Designing a minibinder against a Sphingomonadaceae lysozyme

The target is a lysozyme from Sphingomonadaceae: MAASKKTLAGVLGSAALAALTMAGLTSWEGKRNVAYRDIVGIVTACRGTTKGVEMGRVYTDAQCDAMDSASAIEHAEGVRRCTPALTGNQLVAAVLLTYNIGVGRVGGGGYCGSTAARRFNAGDLRGGCEAFRLWNRAGGRVVQGLVNRREYERRLCLTGL

The starting binder is: MSPRERLRAFIRRYRERYRAALEALDRRSYADLSPSVQRQAEALYRDYLRARGYDPDDVPDTAAFIFYNRVREALAEE

Co-folded model of the target and the binder:
């Protein structure tokens, strides 16, 4: 089945969209080639990969690129499950948002339960893009780094609308 | 005890105290929560950080989404 072997370009619909996604992750996600423990102690490397990551390992840039691409595919698949009609720049922007806030599930938290996802599913693309701004808080406070990232993602989302 | 088991144990210990936040994190997006429920979620996160030996004031606020996602994963496993 085609789904058993996936590329980011295939999931997003073009190599240009895949490149745009990876450029966004490069801009907004930290990278650590040395395995580390995240805030809850889960072993992590590169731009947030946890699957198959071993403490004490140092990953090359080429290994991180492959791991980051695989993680982007997983997030893109999650976005497509929750907002199946989303394409183009809106899909890319939603993937970048979701990489930060988590996929979640329909009827639950994360992207899938977000106002953005609901608006996209209702056909309100601009309203969905604008709802990215709601994700500018952590710990009950507005965080400037999130404001900046959300503005990047929102502007990308609005591009071509 | 694995990191995931440690988190599950923490959730069990604090379930009643943080019931509203835990139910909300599982069922709704963080951005859609009322300010009161968001503050309760922050309190849960800060208690977890203290339990792990962190000073909550020295941990970046943006790490909270990692914690909330791990909580959501743990609740889904129950």
């Amino acid at each position: 089945m085609a789904a058993s072997k996936k590329t980011l370009a295939g999931v997003l619909g073009s190599a240009a969209l895949a490149a745009l996604t990876m450029a966004g992750l490069t801009s907004w996600e930290g990278k650590r080639n040395v395995a580390y423990r995240d805030i809850v102690g889960i072993v992590t490397a590169c731009r947030g990969t946890t699957k198959g990551v071993e403490m004490g390992r140092v990953y090359t840039d080429a290994q991180c690129d492959a791991m980051d691409s695989a993680s982007a595919i997983e997030h893109a698949e999650g976005v497509r499950r929750c907002t199946p009609a989303l394409t183009g720049n809106q899909l890319v922007a939603a993937v970048l948002l979701t990489y930060n806030i988590g996929v979640g599930r329909v009827g639950g938290g994360g992207y899938c339960g977000s106002t953005a996802a609901r608006r996209f599913n209702a056909g309100d693309l601009r309203g969905g893009c604008e709802a990215f701004r709601l994700w500018n808080r952590a710990g009950g406070r507005v965080v400037q780094g999130l404001v900046n990232r959300r503005e990047y993602e929102r502007r990308l989302c609005l591009t071509g609308l | 005890m694995s990191p995931r088991e440690r988190l599950r144990a923490f959730i069990r210990r604090y379930r009643e105290r943080y019931r509203a936040a835990l139910e909300a994190l599982d069922r709704r997006s963080y951005a859609d929560l009322s300010p009161s429920v968001q503050r309760q979620a922050e309190a849960l996160y800060r208690d977890y950080l203290r339990a792990r030996g962190y000073d909550p004031d020295d941990v970046p606020d943006t790490a909270a989404f990692i914690f909330y996602n791990r909580v959501r994963e743990a609740l889904a496993e129950e």

All structures and binding effects described here are inferred by computation rather than observed.

The first variant changes Arg4 to Leu in the binder's first helix, where the arginine rests against target Ile42. Calculations indicate that the edit is neutral toward complex formation, so the starting design remains the running best. Leu4 makes no lasting contact, which suggests that the arginine's contact contributes little.

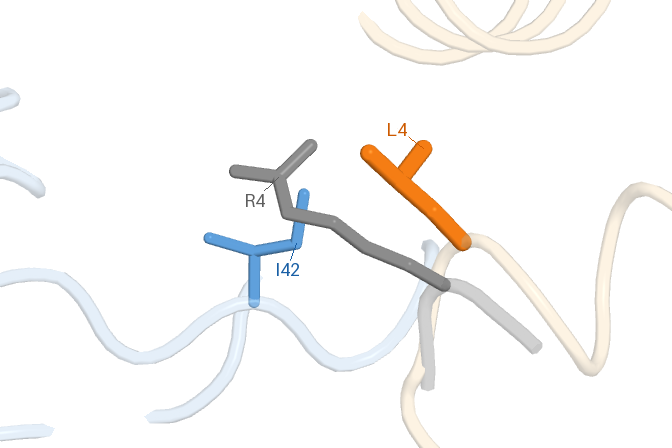
Arg4 to Leu beside target Ile42, with the old side chain gray, the new one orange and target residues blue. These views use one predicted model apiece and draw its polar contacts as dashes; a bond that most other predictions lack is treated as absent in the text.

Arg70 to Tyr, in the binder's third helix, replaces a residue that forms a salt bridge with target Asp38 and lies against Val40 and Ile42. The edit is predicted to enhance affinity and joins the running best. Tyr70 hydrogen-bonds to Asp38 and packs against all three residues. A ring tipped with a hydroxyl probably suits this mixed polar and hydrophobic patch, even though binder Asn69 loses its hydrogen bond to target Ile101.

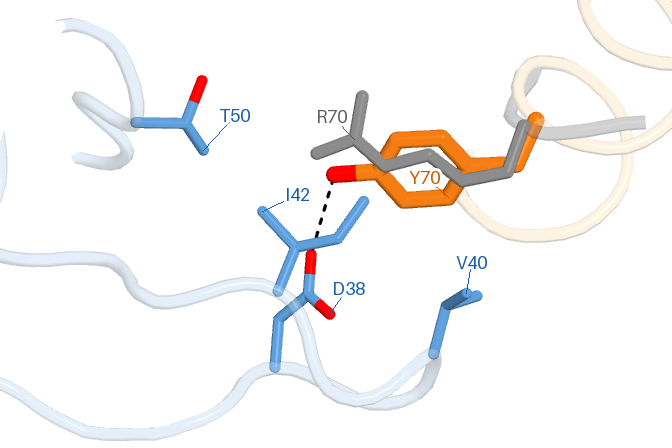
Arg70 to Tyr with target Asp38, Val40, Ile42 and Thr50.

Arg28 to Glu reverses the charge of a binder loop residue that grazes target Gly108 and Gly109. In predicted binding the variant is unchanged, and it is not kept. Glu28 grazes the same glycines, so charge seems to matter little here.

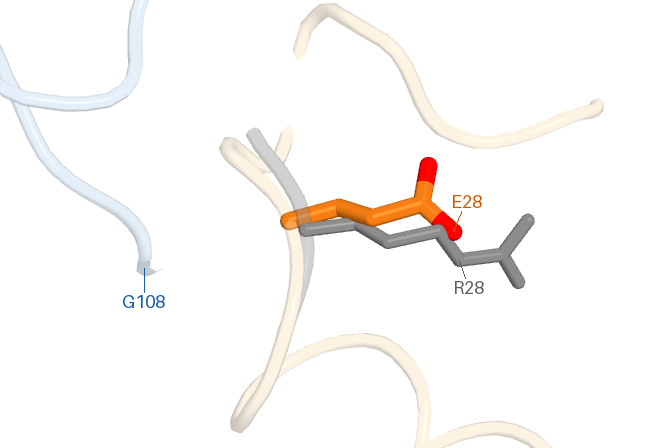
Arg28 to Glu near target Gly108.

Pro3 to Tyr is paired with Arg28 to Leu. In the binder's first helix, Pro3 sits against target Val40, Gly41 and Ile42, while Arg28 skims Gly108 and Gly109. Modelled binding gets much worse, and both edits are dropped. Leu28 still skims the glycines, but Tyr3 retains only Ile42, and binder Tyr70 loses its hold on target Asp38. The bulky ring may disturb this patch, though the two edits cannot be separated.

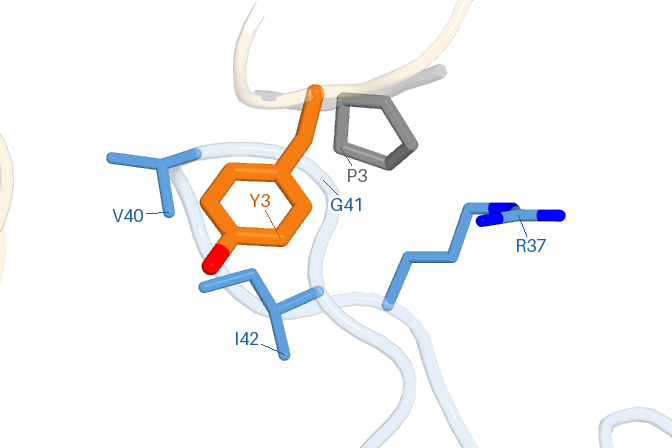
Pro3 to Tyr with target Arg37, Val40, Gly41 and Ile42.

Ala31 to Met lengthens a binder loop residue that nestles against target Leu134 and Trp135. Predicted binding drops sharply, and the alanine stays. Met31 keeps both contacts and also reaches Arg137, so touching more of the target is not enough. The site may favor a compact side chain.

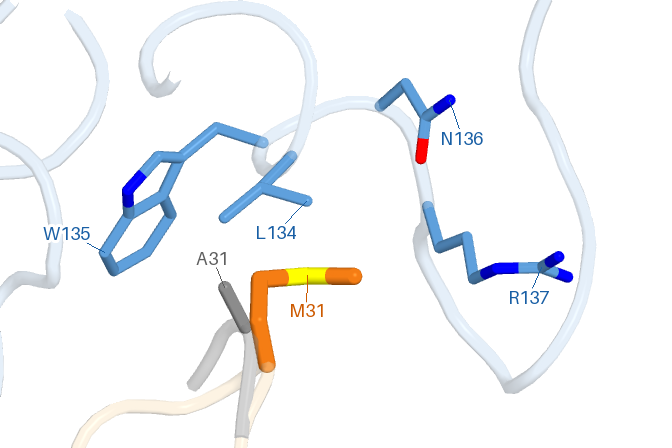
Ala31 to Met with target Leu134, Trp135, Asn136 and Arg137.

Phe65 to Lys alters the binder's third helix where it presses on target Asn100, Trp135 and Leu146. Calculations indicate that this strongly disfavors complex formation, and it is discarded. Lys65 hydrogen-bonds to the Asn100 backbone but loses Trp135 and Leu146. That bond probably cannot repay the lost hydrophobic packing and the cost of placing a charge there.

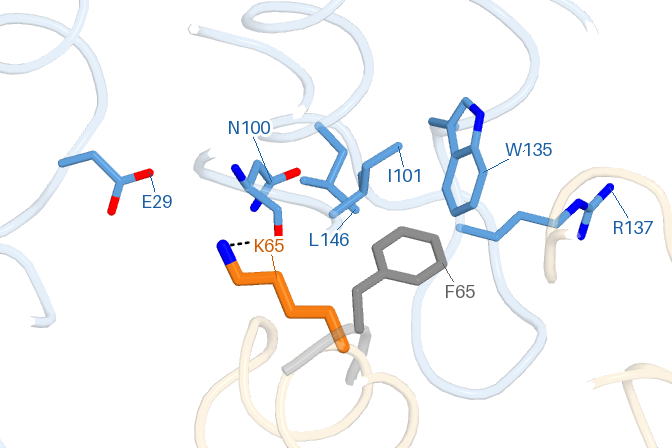
Phe65 to Lys with target Asn100, Ile101, Trp135 and Leu146.

Tyr54 to Arg replaces a binder loop residue that leans on target Ile39. The edit is classed as neutral for predicted affinity and is not adopted. Arg54 only brushes Ile39, suggesting that the ring is dispensable, perhaps because other binder residues also cover the isoleucine.

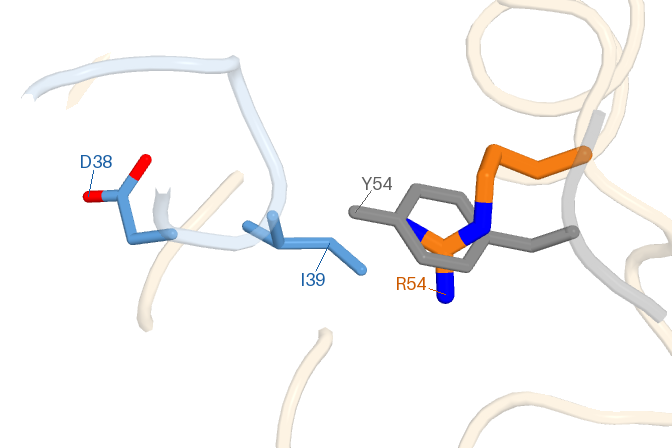
Tyr54 to Arg beside target Asp38 and Ile39.

Arg27 to Ala comes with Tyr54 to His. Arg27, in the binder's first helix, lightly touches target Gly107 and Gly108, and Tyr54 lies on Ile39. In predicted binding the variant is severely impaired, so neither edit is kept. The binder can no longer be placed reliably on the target, leaving no contacts to explain the loss or assign it to either edit.

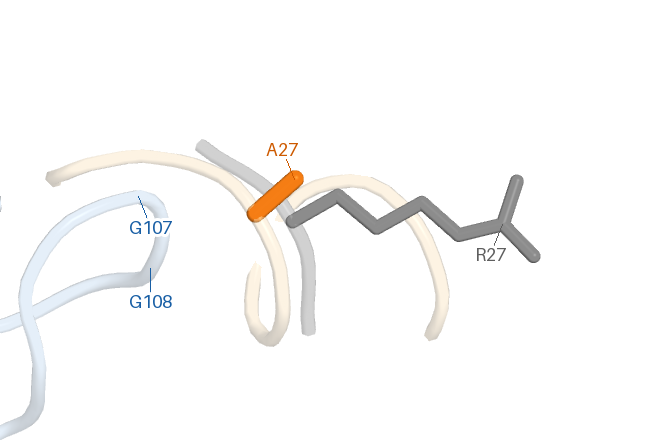
Arg27 to Ala near target Gly107 and Gly108.

Arg39 to Ser shortens a residue in the binder's second helix that has no persistent contact with the target. Modelled binding stays where it was, as does the running best. Ser39 just reaches target Gly139, consistent with a position at the margin of the interface.

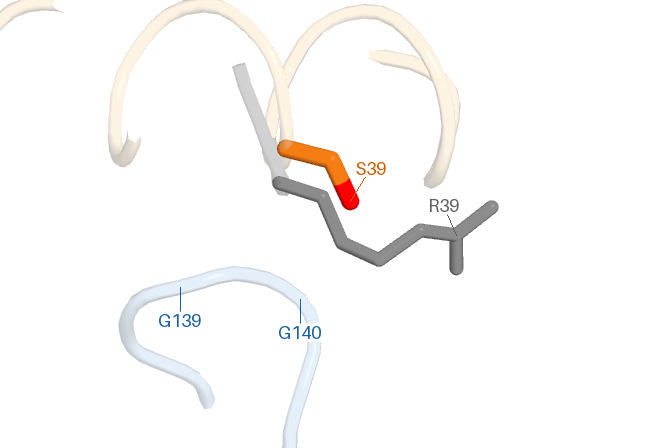
Arg39 to Ser near target Gly139 and Gly140.

Thr62 to Asp puts a negative charge in the binder's third helix, where the threonine packs against target Leu146. Predicted binding rises, and this variant becomes the running best. Asp62 only grazes Asn100 and Leu146. Elsewhere, binder Ala63 meets target Ile39, and binder Asp61 loses its salt bridge to target Arg141. These contacts do not clearly explain the gain, but attraction to nearby target Arg149 is plausible.

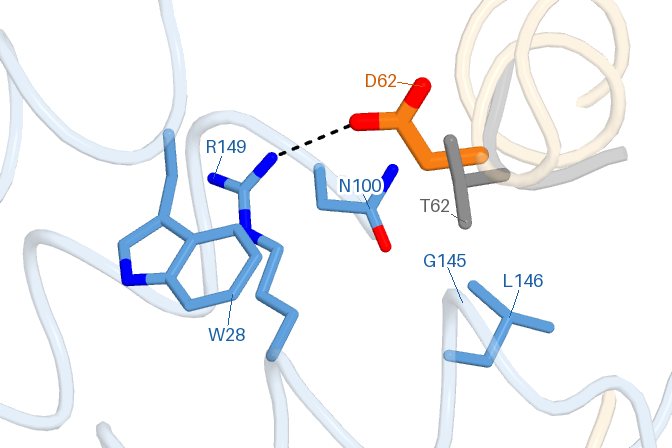
Thr62 to Asp with target Trp28, Asn100, Gly145, Leu146 and Arg149.

Leu49 to Tyr enlarges a residue in the binder's second helix that contacts target Ile39. Calculations indicate that the edit disfavors complex formation, so the leucine is retained. Tyr49 still meets Ile39, and binder Tyr45 now does too, but binder Tyr54 loses it. The larger ring may crowd the side chains around the isoleucine.

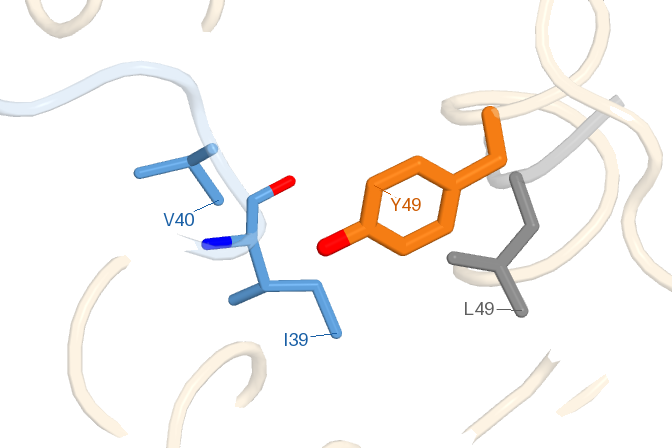
Leu49 to Tyr beside target Ile39 and Val40.

Ser29 to Ala removes a hydroxyl from a binder loop residue lying against target Ser114 and Trp135. The variant is classed as neutral for computed affinity and is set aside. Ala29 keeps both contacts and adds a backbone hydrogen bond with Gly108, so the hydroxyl appears unnecessary.

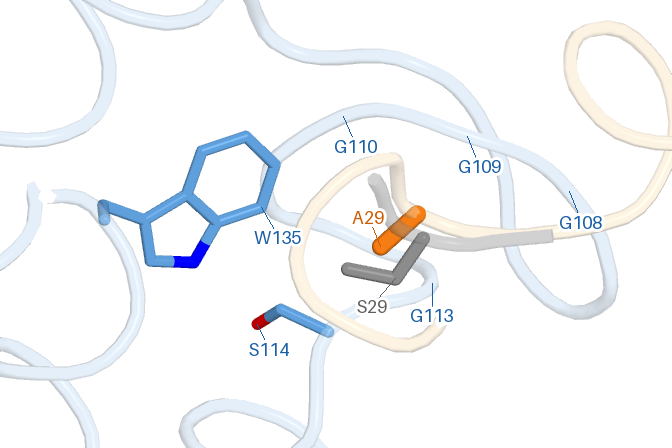
Ser29 to Ala with target Gly108 to Gly110, Gly113, Ser114 and Trp135.

Ser29 to Thr adds a methyl group at the same binder position against target Ser114 and Trp135. Predicted binding is greatly impaired, and the serine stays. Thr29 touches Gly109 and Gly113 as well as the original partners. Since alanine is tolerated, the likely problem is that a branched side chain does not fit this tight spot.

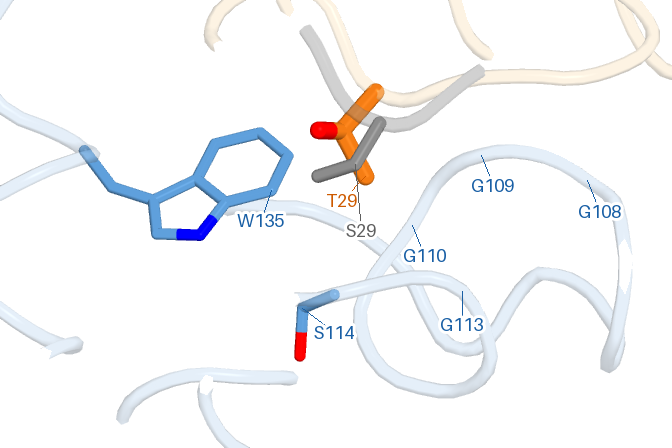
Ser29 to Thr with target Gly108 to Gly110, Gly113, Ser114 and Trp135.

Arg17 to Lys swaps one positive residue for another in the binder's first helix, at a position with no stable target contact. Modelled binding stays about the same, and the edit is not carried forward. Lys17 likewise makes no lasting contact, as expected away from the interface.

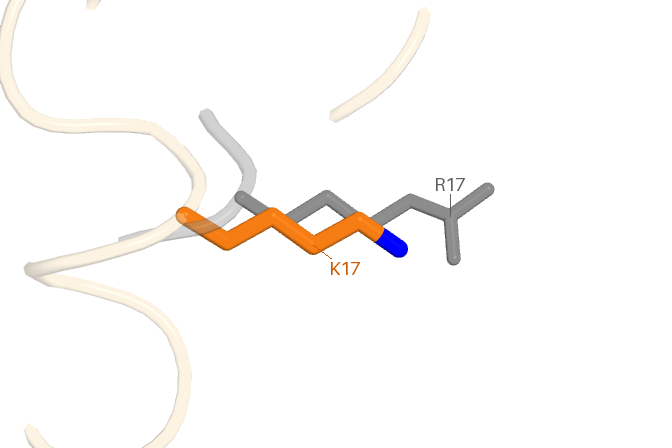
Arg17 to Lys, with no target residue close enough to show.

Asp26 to Glu lengthens the residue in the binder's first helix that forms a salt bridge with target Arg105. Predicted binding stays level, and the running best is unchanged. Glu26 loses the bridge and only skims Arg105, Gly108 and Gly109. A new salt bridge between binder Glu42 and target Arg137 may compensate, or the original may be worth little.

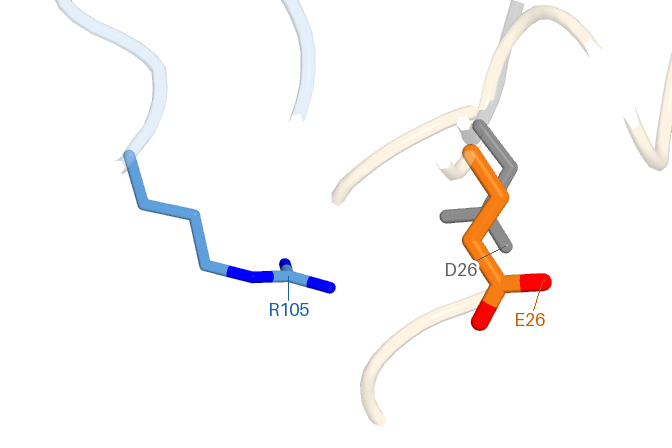
Asp26 to Glu beside target Arg105.

Asp26 to Lys reverses the charge of this binder residue, the partner of target Arg105. Calculations indicate a neutral effect on complex formation, and Asp26 remains. Lys26 makes only glancing contact with Arg105, Gly107 and Gly108. With even a positive charge tolerated, the salt bridge probably adds little, as is common for solvent-exposed ion pairs.

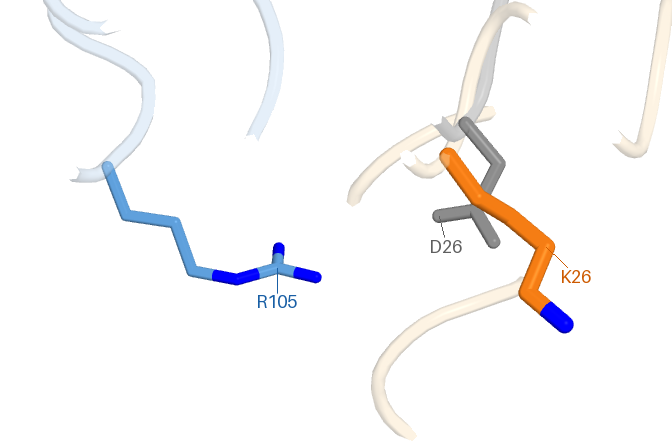
Asp26 to Lys beside target Arg105.

Tyr54 to Leu is combined with Tyr70 to Thr. Binder Tyr54 rests on target Ile39, while binder Tyr70 hydrogen-bonds to Asp38 and covers it along with Val40 and Ile42. The pair is predicted to reduce affinity and is dropped. Leu54 hardly reaches Ile39, Thr70 keeps only Val40, and binder Pro3 and Arg4 lose target Ile42. The earlier gain from Tyr70 makes its removal a plausible cause, but this variant does not isolate it.

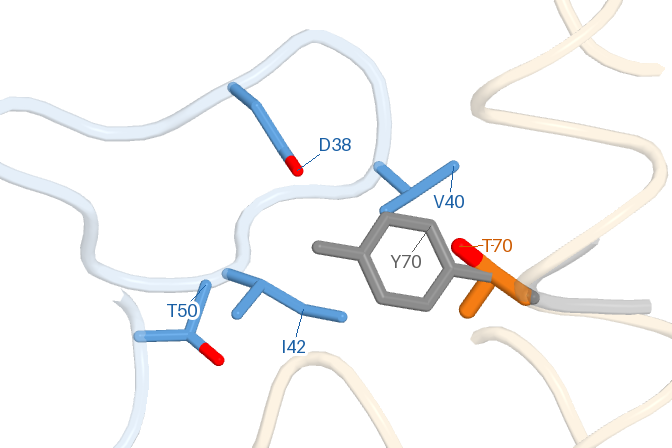
Tyr70 to Thr with target Asp38, Val40, Ile42 and Thr50.

Arg28 to Gln is paired with Ala31 to Pro in the same binder loop. Arg28 grazes target Gly108 and Gly109, and Ala31 sits against Leu134 and Trp135. Predicted binding is greatly improved, and both edits enter the running best. The new residues keep the same partners. Elsewhere, binder Asp26 gains a backbone hydrogen bond with target Gly109, binder Gln38 meets target Gly140, and binder Glu42 forms a salt bridge with target Arg141, while binder Ser29 loses target Trp135. Proline is compact and may hold the loop in a favorable shape, although neither edit is tested alone.

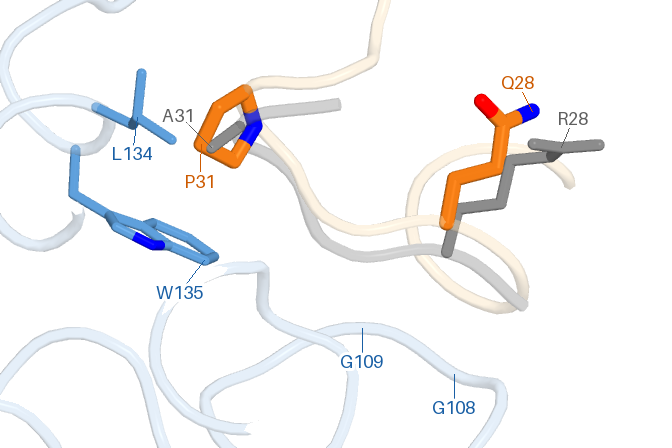
Arg28 to Gln and Ala31 to Pro with target Gly108, Gly109, Leu134 and Trp135.

The best design overall carries Arg70 to Tyr, Thr62 to Asp, Arg28 to Gln and Ala31 to Pro. It is predicted to bind far better than the start, with a confidently modelled interface. Its sequence is: MSPRERLRAFIRRYRERYRAALEALDRQSYPDLSPSVQRQAEALYRDYLRARGYDPDDVPDDAAFIFYNYVREALAEE

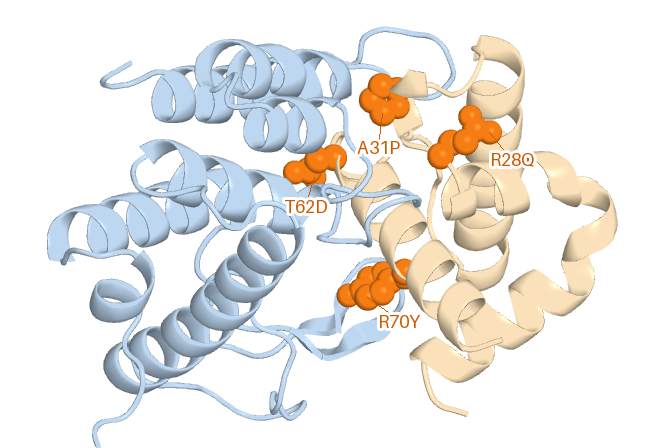
The final complex, with the target pale blue, the binder pale orange and the changed side chains as orange spheres.

The predictions favor a binder that covers two largely hydrophobic regions of this target. Around target Trp135, they favor a large nonpolar ring at binder position 65, as in phenylalanine, and a compact residue at 31, best seen with Pro31 alongside Gln28. Binder position 29 should stay as small as serine or alanine. Next to this region, they favor aspartate at binder position 62, which forms a salt bridge with target Arg149 in the final model.

Along target Asp38 to Ile42, they favor tyrosine at binder position 70 for combined packing and hydrogen bonding, and leucine over tyrosine at 49. Keeping binder Pro3 is the cautious choice. Single edits at binder positions 4, 17, 26, 28, 39 and 54 make little predicted difference, although some paired edits involving 28 or 54 fare badly. The changes to avoid are a lysine in place of Phe65, branching at 29 and a long side chain at 31, even when they add contacts.